# Editing a minibinder against a Micrococcus acyl-CoA thioesterase

The starting design is a 79-residue helical minibinder that lays its first helix across an acyl-CoA thioesterase from Micrococcus. All structures here are computed, and each binding change reflects how a prediction model rates the mutant's interface, not a measurement.

Target: MSAQAFECTIPVRWSDQDANGHVNNARVVTLLEELRIAAYLDWLDSTPDAGLPRVVRSLSVDFRRPVHHRRALTGRLWISRIGTSSFVVEHLLLQDGAPAVAAEATVVQLEPDHSRARPLEAELRGILEAAHRPGITAAAAAEDETAPTA

Starting binder: SEEDFREELAQYLIMYREKAGFILRRRGAEDIDANVDRVMARLEAEIARIVAGAEELTDEIVDRMKAAFKEVMEEHLAQ

Computed backbone of the complex, before any changes:
């Protein structure tokens, strides 16, 4: 079975909008977190790793199109790089089949007491490897999906 | 508007159905669709009570729906 991006539905509420009538950029960051949480639920529920803390060390967000309420987003997520205690998460939020947000987060696995980075456990590493698309960024994927077919 | 509220709630129900499927597949449940249907029937009853009289999905209501989902799932898995 080929590696495929994780996908799920991300609800959008009218109250997520700002004065400009579009979902607030800070709220979009929260939606990206919800996408990661959904992926971890799918990958790690009931495993010993499910409760281990993970933190975002850095986040880059490309706001390509306004996000509108009434229409759920499709969240798509894959891994572009795997380190010893960290991995890079690529996020794509699509609305009406078109990329609205592309984002990249470096996530660090921590010890339960948050004192230091913890090496990725074998089960999580295996899952990340199955979701790994080396060097394929959300920004590049978003550009391909918006390009006209000729 | 009432249409916005209804459509937003439907989005959450779709999301919860997906999450129930994630949990049940991860735990090796058989007949996942039937089990998801049972979870969702209970969750929808709880959500109906939570949103009774509401005109919008506030953060408080969303937090209550999240708690309801967790409780319904825990009870389902305990059976």
């Amino acid at each position: 079975m080929s590696a495929q991006a994780f996908e799920c539905t991300i609800p959008v509420r009218w109250s997520d909008q700002d004065a400009n009538g579009h979902v607030n950029n800070a709220r979009v960051v929260t939606l990206l977190e919800e996408l990661r949480i959904a992926a971890y639920l799918d990958w790690l529920d009931s495993t010993p790793d499910a409760g281990l803390p993970r933190v975002v060390r850095s986040l880059s967000v490309d706001f390509r199109r306004p996000v509108h309420h009434r229409r759920a987003l499709t969240g798509r997520l894959w891994i572009s790089r795997i380190g010893t205690s960290s991995f890079v998460v690529e996020h794509l939020l699509l609305q009406d089949g078109a990329p609205a947000v592309a984002a990249e987060a470096t996530v660090v696995q921590l010890e339960p007491d948050h004192s230091r980075a913890r090496p990725l456990e074998a089960e999580l590493r295996g899952i990340l490897e199955a979701a790994h698309r080396p060097g394929i960024t959300a920004a590049a994927a978003a550009e391909d999906e918006t390009a006209p077919t000729a | 508007s009432e249409e916005d509220f209804r459509e937003e709630l439907a989005q959450y129900l779709i999301m919860y159905r997906e999450k129930a499927g994630f949990i049940l597949r991860r735990r090796g449940a058989e007949d996942i669709d039937a089990n998801v249907d049972r979870v969702m029937a209970r969750l929808e009853a709880e959500i109906a009570r939570i949103v009774a009289g509401a005109e919008e999905l506030t953060d408080e209501i969303v937090d209550r729906m999240k708690a309801a989902f967790k409780e319904v799932m825990e009870e389902h898995l305990a059976q």

The binder's Glu8, Gln11 and Tyr12 meet the target loop from Pro11 to Trp14. Further along the helix, Glu18 hydrogen-bonds to Thr9 on a target strand, Phe22 rests against the target's Phe6, Cys8 and Asp42, and Arg26 and Arg27 form salt bridges. Binder residues 57 to 62 gather around the target's Arg13.

Each mutant is compared with the baseline, the best design so far. All edits are in the binder.

## Methionine 15 to leucine, glutamate 18 to asparagine, isoleucine 23 to asparagine

Which way do these edits shift predicted affinity?

Result: Sharply downward. The model cannot place this mutant reliably. In the baseline, Met15 touches the target's Pro11, Glu18 bonds to its Thr9, and Ile23 lies against its Leu41. Asparagine may be too short at 18 and too polar at 23.

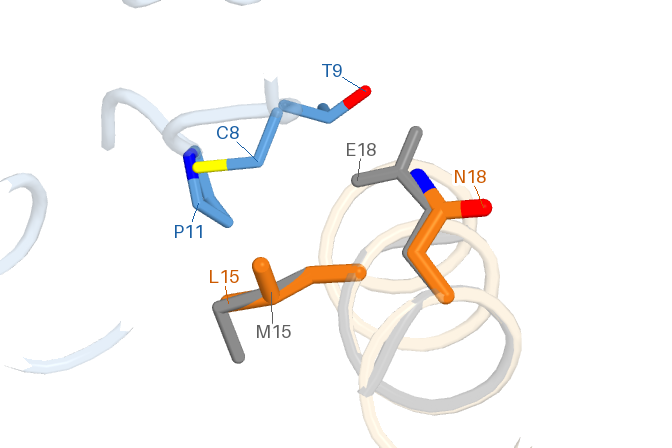
Glutamate 18 to asparagine and methionine 15 to leucine near Cys8, Thr9 and Pro11, with old side chains gray, new ones orange and target residues blue. Each close-up shows one of several predicted models, with close polar atoms joined by dashes; a bond that most other predictions lack is treated as absent in the text.

## Glutamate 8 to methionine, glutamate 18 to glutamine, phenylalanine 22 to asparagine

If the binder carried these edits, would it bind more strongly?

Result: No, predicted binding is far weaker. No dependable pose emerges. Methionine cannot replace Glu8's hydrogen bond to the target's Trp14 backbone, position 18 loses its charge and position 22 its ring, but their effects cannot be separated.

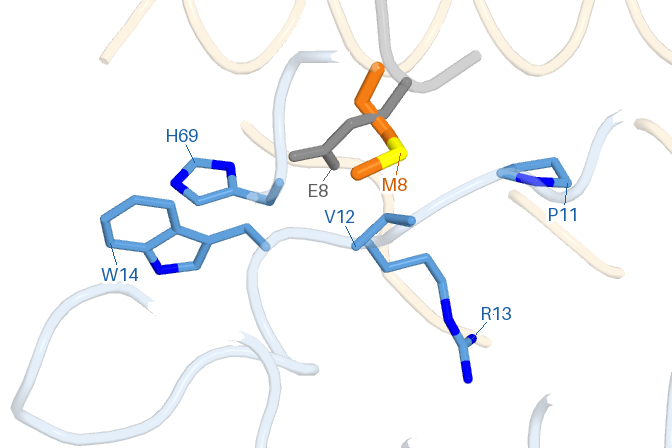
Glutamate 8 to methionine beside the target's Pro11 to Trp14 and His69.

## Glutamate 8 to arginine, tyrosine 12 to leucine, threonine 58 to alanine

Do these edits leave binding intact?

Result: No, modelled binding is badly impaired. The binder's placement becomes uncertain. All three original residues contact the target's Arg13, so a new positive charge at 8 may be repelled, while leucine offers less surface than tyrosine.

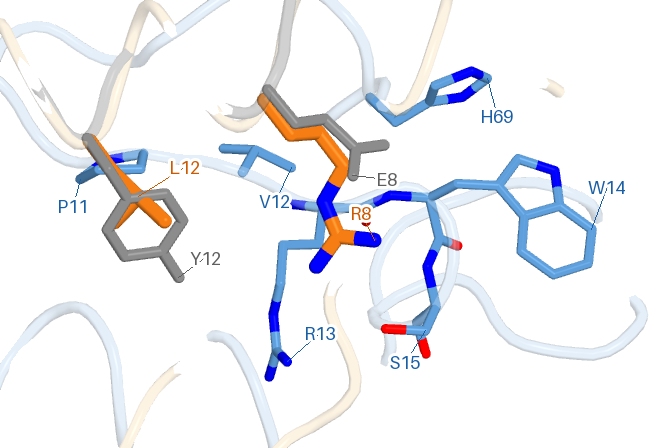
Glutamate 8 to arginine and tyrosine 12 to leucine along the target's Pro11 to Ser15.

## Glutamate 18 to glutamine, arginine 26 to isoleucine, leucine 57 to tryptophan

Would these edits disrupt binding?

Result: Yes, severe disruption is predicted. No convincing complex forms. Isoleucine can supply neither Arg26's salt bridge to the target's Glu123 nor its hydrogen bond to the Trp43 backbone. Leu57 binds through its own backbone, so tryptophan's effect is harder to judge.

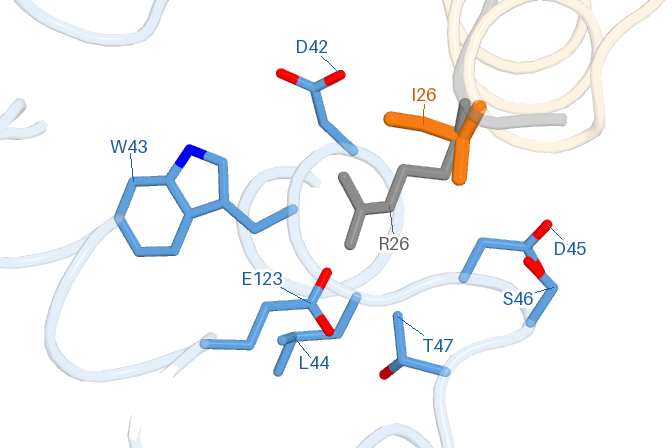
Arginine 26 to isoleucine near the target's Asp42 to Thr47 and Glu123.

## Alanine 10 to asparagine, glutamate 18 to glutamine, lysine 70 to arginine

How do these edits alter recognition of the target?

Result: Predicted recognition worsens greatly. Gln18 still bonds to the target's Thr9 backbone but loses the bond to its side chain. Binder positions 10 and 70 make no lasting contact before or after, and Arg25 gains a salt bridge to the target's Asp42. These modest changes hardly explain so large a drop.

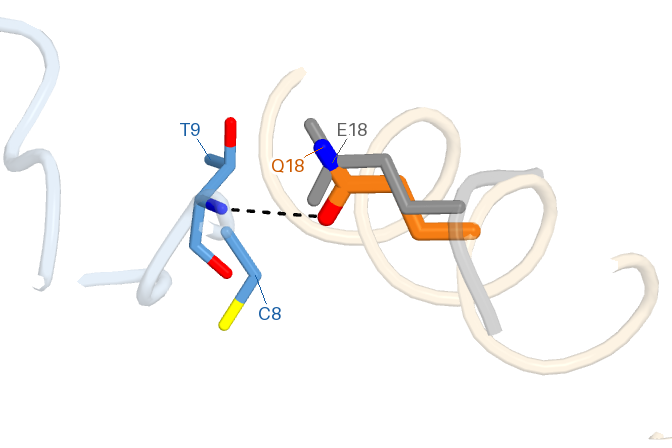
Glutamate 18 to glutamine beside the target's Cys8 and Thr9.

## Glutamate 18 to asparagine, arginine 27 to phenylalanine, aspartate 59 to methionine

Does expected affinity rise or fall?

Result: It falls steeply. The model settles on no pose. Hydrophobic replacements remove the charges that pair Arg27 with the target's Asp45 and Asp59 with its Arg13, and the shorter Asn18 may not reach the target strand.

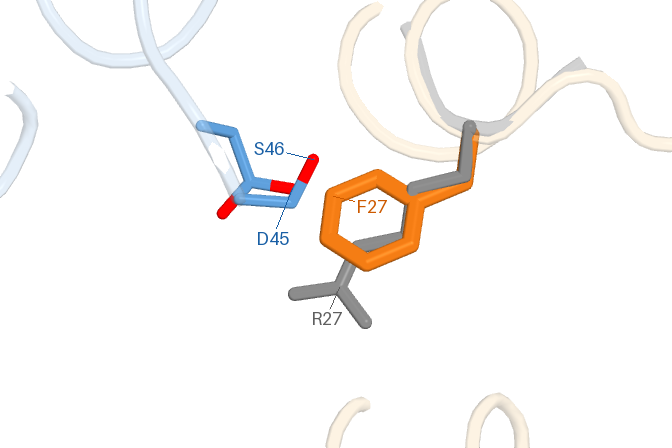
Arginine 27 to phenylalanine near the target's Asp45 and Ser46.

## Phenylalanine 22 to lysine, arginine 26 to isoleucine, arginine 27 to asparagine

Would this mutant hold the target more tightly?

Result: No, it is predicted to hold far more weakly. Its position is unresolved. Losing both arginines probably costs the salt bridges to the target's Glu123 and Asp45, and lysine replaces a packed ring with a flexible, charged chain.

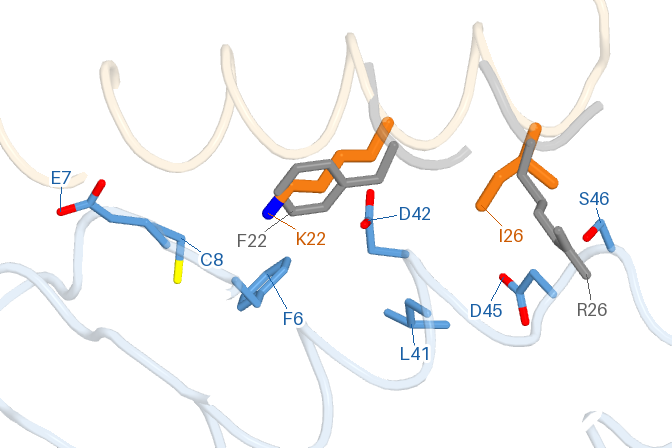
Arginine 26 to isoleucine and phenylalanine 22 to lysine near the target's Phe6, Asp42 and Asp45.

## Glutamate 18 to glutamine, lysine 19 to isoleucine, phenylalanine 22 to asparagine

Does binding survive these edits?

Result: Yes, and predicted binding improves. The binder shifts its pose. Where Lys19 touched only the target's Leu41, Ile19 fits against Ala38, Leu41 and Asp42 on that helix. Asn22 trades the ring's packing on the target's Phe6 and Cys8 for a hydrogen bond to Asp42, and Gln18 keeps the bonds to Thr9.

Gln18 and Asn22 fared poorly alongside Met8, so their value seems to depend on context, perhaps on Ile19's hydrophobic fit. All three edits enter the baseline.

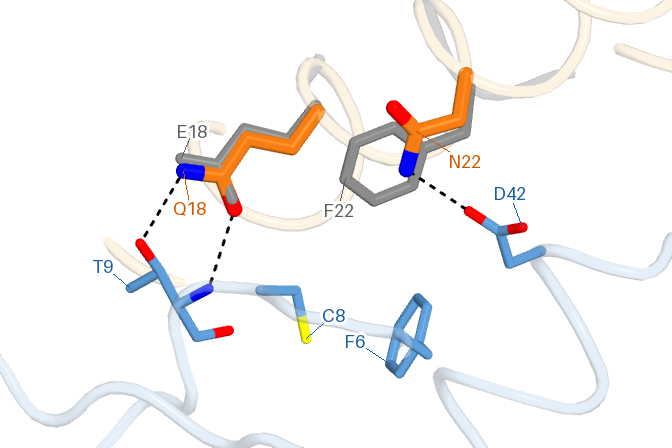
Phenylalanine 22 to asparagine and glutamate 18 to glutamine with the target's Phe6, Cys8, Thr9 and Asp42.

## Glutamate 8 to isoleucine, lysine 66 to histidine, lysine 70 to isoleucine

Would these substitutions upset binding?

Result: No, they enhance modelled binding. Ile8 gives up a backbone hydrogen bond to the target but stays against its Arg13 and Trp14. On the binder's third helix, His66 leaves Lys66's contacts with the target's Glu34 and Ile37 to rest on Leu41, joined by Ile70, where lysine only grazed it. Ile19 now reaches the target's Phe6.

Better burial of hydrophobic surface plausibly outweighs the lost polar bonds. All three edits carry forward.

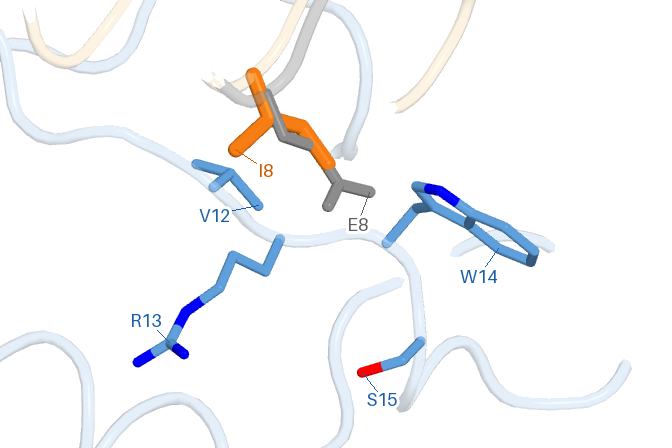
Glutamate 8 to isoleucine beside the target's Val12 to Ser15.

## Aspartate 4 to tyrosine, isoleucine 19 to tryptophan, leucine 57 to tryptophan

What happens to recognition with these aromatic residues?

Result: It is predicted to deteriorate sharply. Tyr4 bonds to the target's Trp14 backbone but forfeits the salt bridge to Arg70, and Trp57 swaps a backbone bond to the target's Arg13 for packing. Trp19 loses the target's Phe6 and Asp42, and Asn22's bond to Asp42 disappears, suggesting the large ring fits poorly.

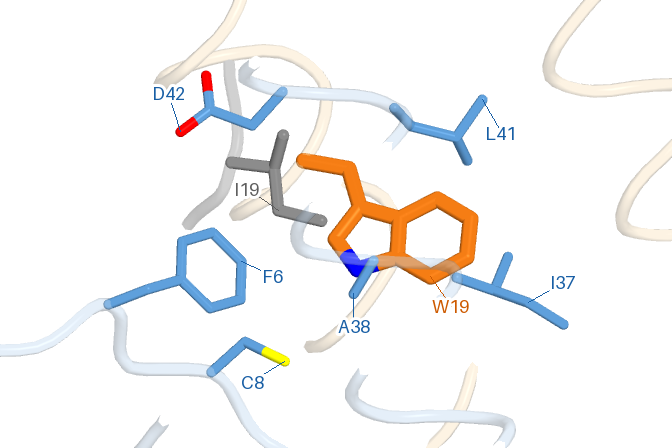
Isoleucine 19 to tryptophan among the target's Phe6, Ala38, Leu41 and Asp42.

## Glutamate 7 to alanine, methionine 15 to isoleucine, isoleucine 23 to threonine

In which direction does predicted affinity move?

Result: Downward. Ala7 loses the salt bridge to the target's Arg70. Ile15 touches the target's Pro11 instead of Cys8 and Thr9, while Thr23 moves from its Asp42 and Leu44 to Asp45 and Ser46. Gln18's backbone partner on the target changes from Thr9 to Glu7, as though the helix has slid.

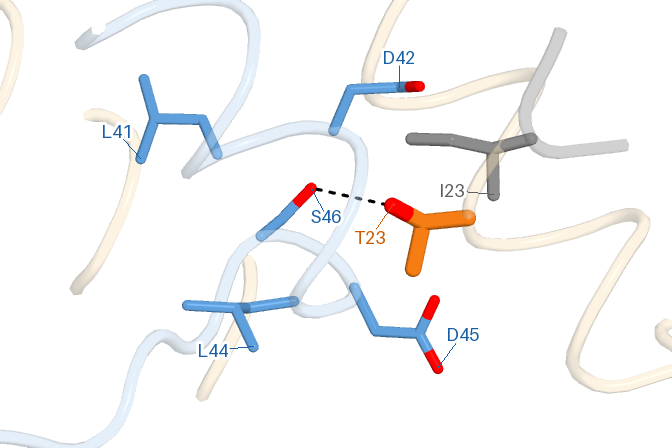
Isoleucine 23 to threonine near the target's Asp42, Leu44, Asp45 and Ser46.

## Glutamine 18 to asparagine, asparagine 22 to valine, arginine 26 to lysine

Would these swaps strengthen binding?

Result: No, a large weakening is expected. The model finds no trustworthy arrangement. In the baseline, Asn22 and Arg26 both grip the target's Asp42. Valine's side chain cannot hydrogen-bond, lysine lacks arginine's broad bonding group, and Asn18 again shortens the reach toward the target's Thr9.

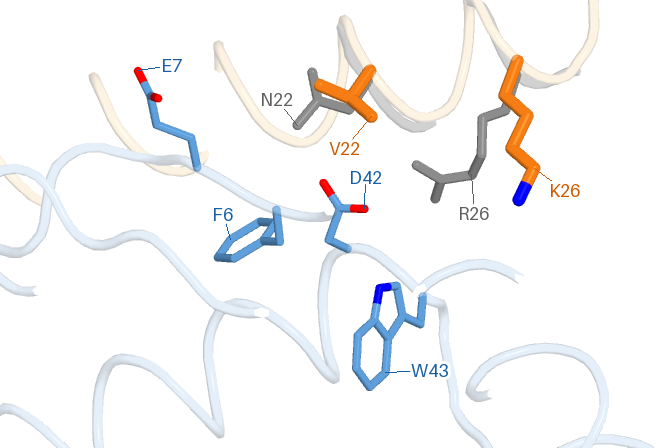
Arginine 26 to lysine and asparagine 22 to valine near the target's Phe6, Asp42 and Trp43.

## Isoleucine 19 to valine, histidine 66 to arginine, isoleucine 70 to lysine

Is binding preserved in this mutant?

Result: No, predicted binding is impaired. The smaller Val19 loses the target's Phe6 and Ala38. Arg66 adds a salt bridge to the target's Glu34, and both it and Lys70 touch Leu41, but this apparently fails to compensate.

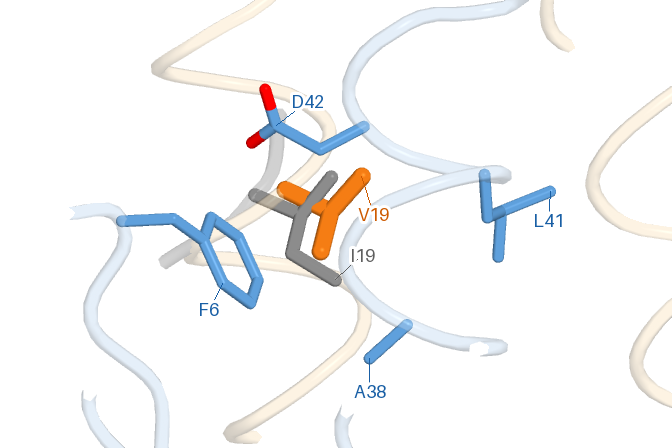
Isoleucine 19 to valine facing the target's Phe6, Ala38, Leu41 and Asp42.

## Isoleucine 19 to methionine, arginine 26 to tyrosine, valine 62 to proline

Would this combination disturb binding?

Result: Yes, heavily, according to the model. No reliable pose remains. Tyrosine cannot form Arg26's salt bridge to the target's Asp42, and methionine changes the shape at 19. Val62 only brushes the target, but proline could distort the binder's third helix.

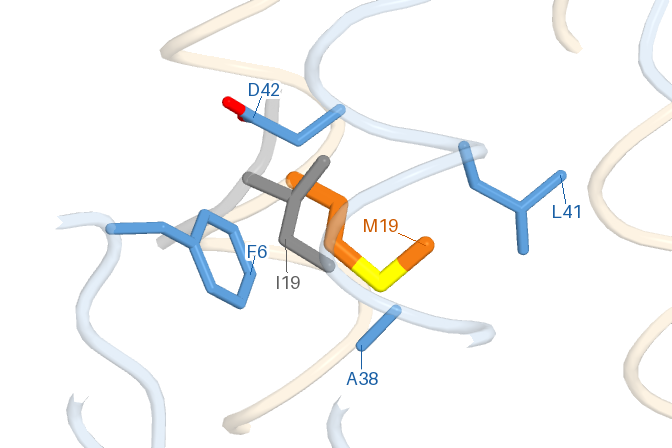
Isoleucine 19 to methionine near the target's Phe6, Ala38, Leu41 and Asp42.

## Isoleucine 19 to tyrosine, arginine 26 to tryptophan, aspartate 59 to asparagine

How does recognition respond to these edits?

Result: Modelled recognition becomes far worse. The binder finds no clear seat. The charges that pair with the target's Asp42 and Arg13 are both gone, and tyrosine may crowd the space Ile19 fills.

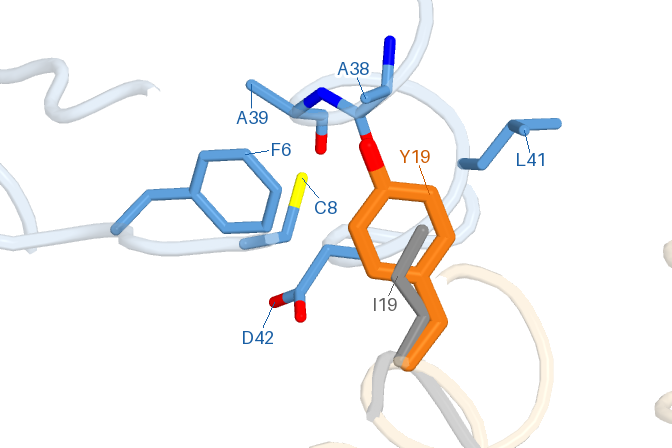
Isoleucine 19 to tyrosine near the target's Phe6, Cys8, Ala38, Leu41 and Asp42.

## Aspartate 4 to glutamate, isoleucine 19 to valine, histidine 66 to arginine

Do these edits raise or lower expected affinity?

Result: They lower it. Glu4 keeps its charge yet loses the salt bridge to the target's Arg70. Val19 again misses the target's Phe6 and Ala38, and Arg66 leaves its Leu41 for Ile37. Val19 and Arg66 only appear together, so neither can be blamed alone.

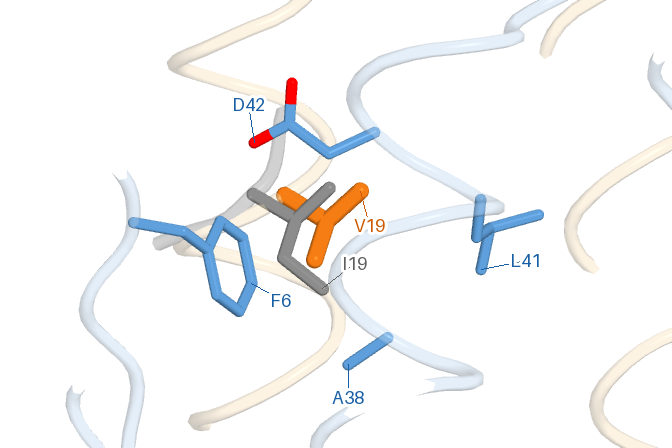
Isoleucine 19 to valine beside the target's Phe6, Ala38, Leu41 and Asp42.

## Serine 1 to valine, isoleucine 8 to tyrosine, tyrosine 16 to isoleucine

With these edits, would binding get stronger?

Result: No, it is predicted to weaken. Binder positions 1 and 16 contribute little contact either way. Tyr8 keeps the target's Arg13 but trades Trp14 for Pro11. Glu7's salt bridge to the target's Arg70 and Leu57's backbone bond to its Arg13 vanish, perhaps because the ring unsettles this end.

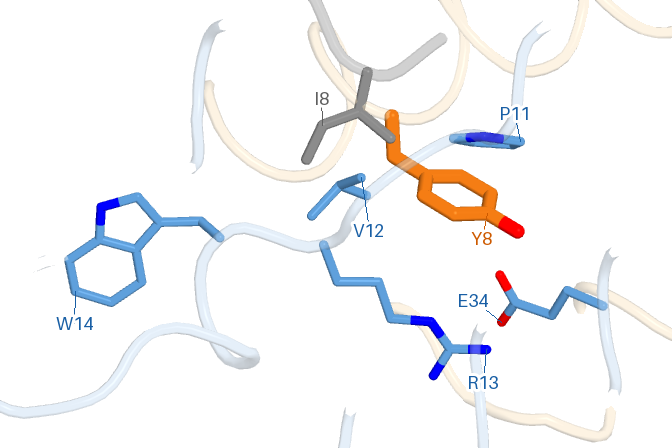
Isoleucine 8 to tyrosine near the target's Pro11 to Trp14 and Glu34.

## Methionine 15 to tryptophan, isoleucine 23 to phenylalanine, aspartate 59 to glutamine

Does binding stay intact through these edits?

Result: No, computed binding suffers greatly. Trp15 bonds to the target's Thr9 backbone but leaves Cys8, and Phe23 adds contact with the target's Trp43. Gln59 reduces the salt bridge with the target's Arg13 to a hydrogen bond. Ile14 and Ile19 lose touch with the target strand, suggesting the added bulk displaces the helix.

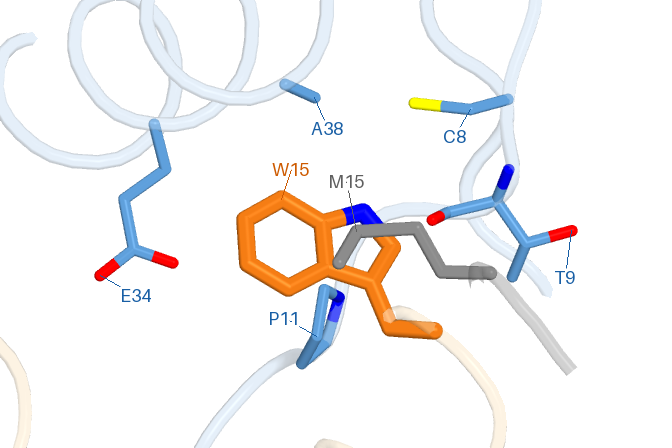
Methionine 15 to tryptophan among the target's Cys8, Thr9, Pro11, Glu34 and Ala38.

## What this target wants

The best design carries Ile8, Gln18, Ile19, Asn22, His66 and Ile70. Its predicted binding is far better than the starting design's, and its interface is modelled with confidence.

Final binder: SEEDFREILAQYLIMYRQIAGNILRRRGAEDIDANVDRVMARLEAEIARIVAGAEELTDEIVDRMHAAFIEVMEEHLAQ

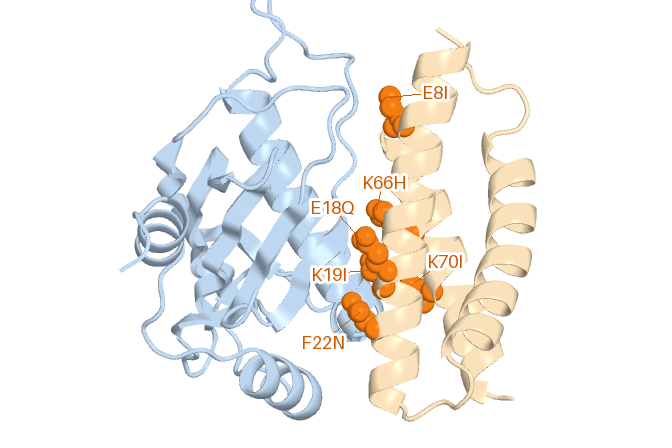
The final complex, with the target pale blue, the binder pale orange and the changed side chains as orange spheres.

Every mutant combines edits, so preferences at single positions are inferences. The predictions favor medium-sized hydrophobic side chains at the core: Ile19 between the target's Phe6 and its helix, Met15 on its Cys8 and Thr9, and Ile23 by its Leu44. His66, Phe69 and Ile70 cover the target's Leu41, and Ile8 lies against its Arg13 and Trp14.

Around that core, they favor well-placed polar partners: Gln18 for the target's Thr9, Asn22 and Arg26 for its Asp42, Asp59 for its Arg13, and Asp4 and Glu7 for its Arg70.

They disfavor bulky rings at binder positions 8, 15, 19 and 23, shortening position 18 to asparagine or 19 to valine, and removing the charge at 59. Arg26 looks especially worth keeping, since every mutant that replaces it lacks a reliable predicted pose.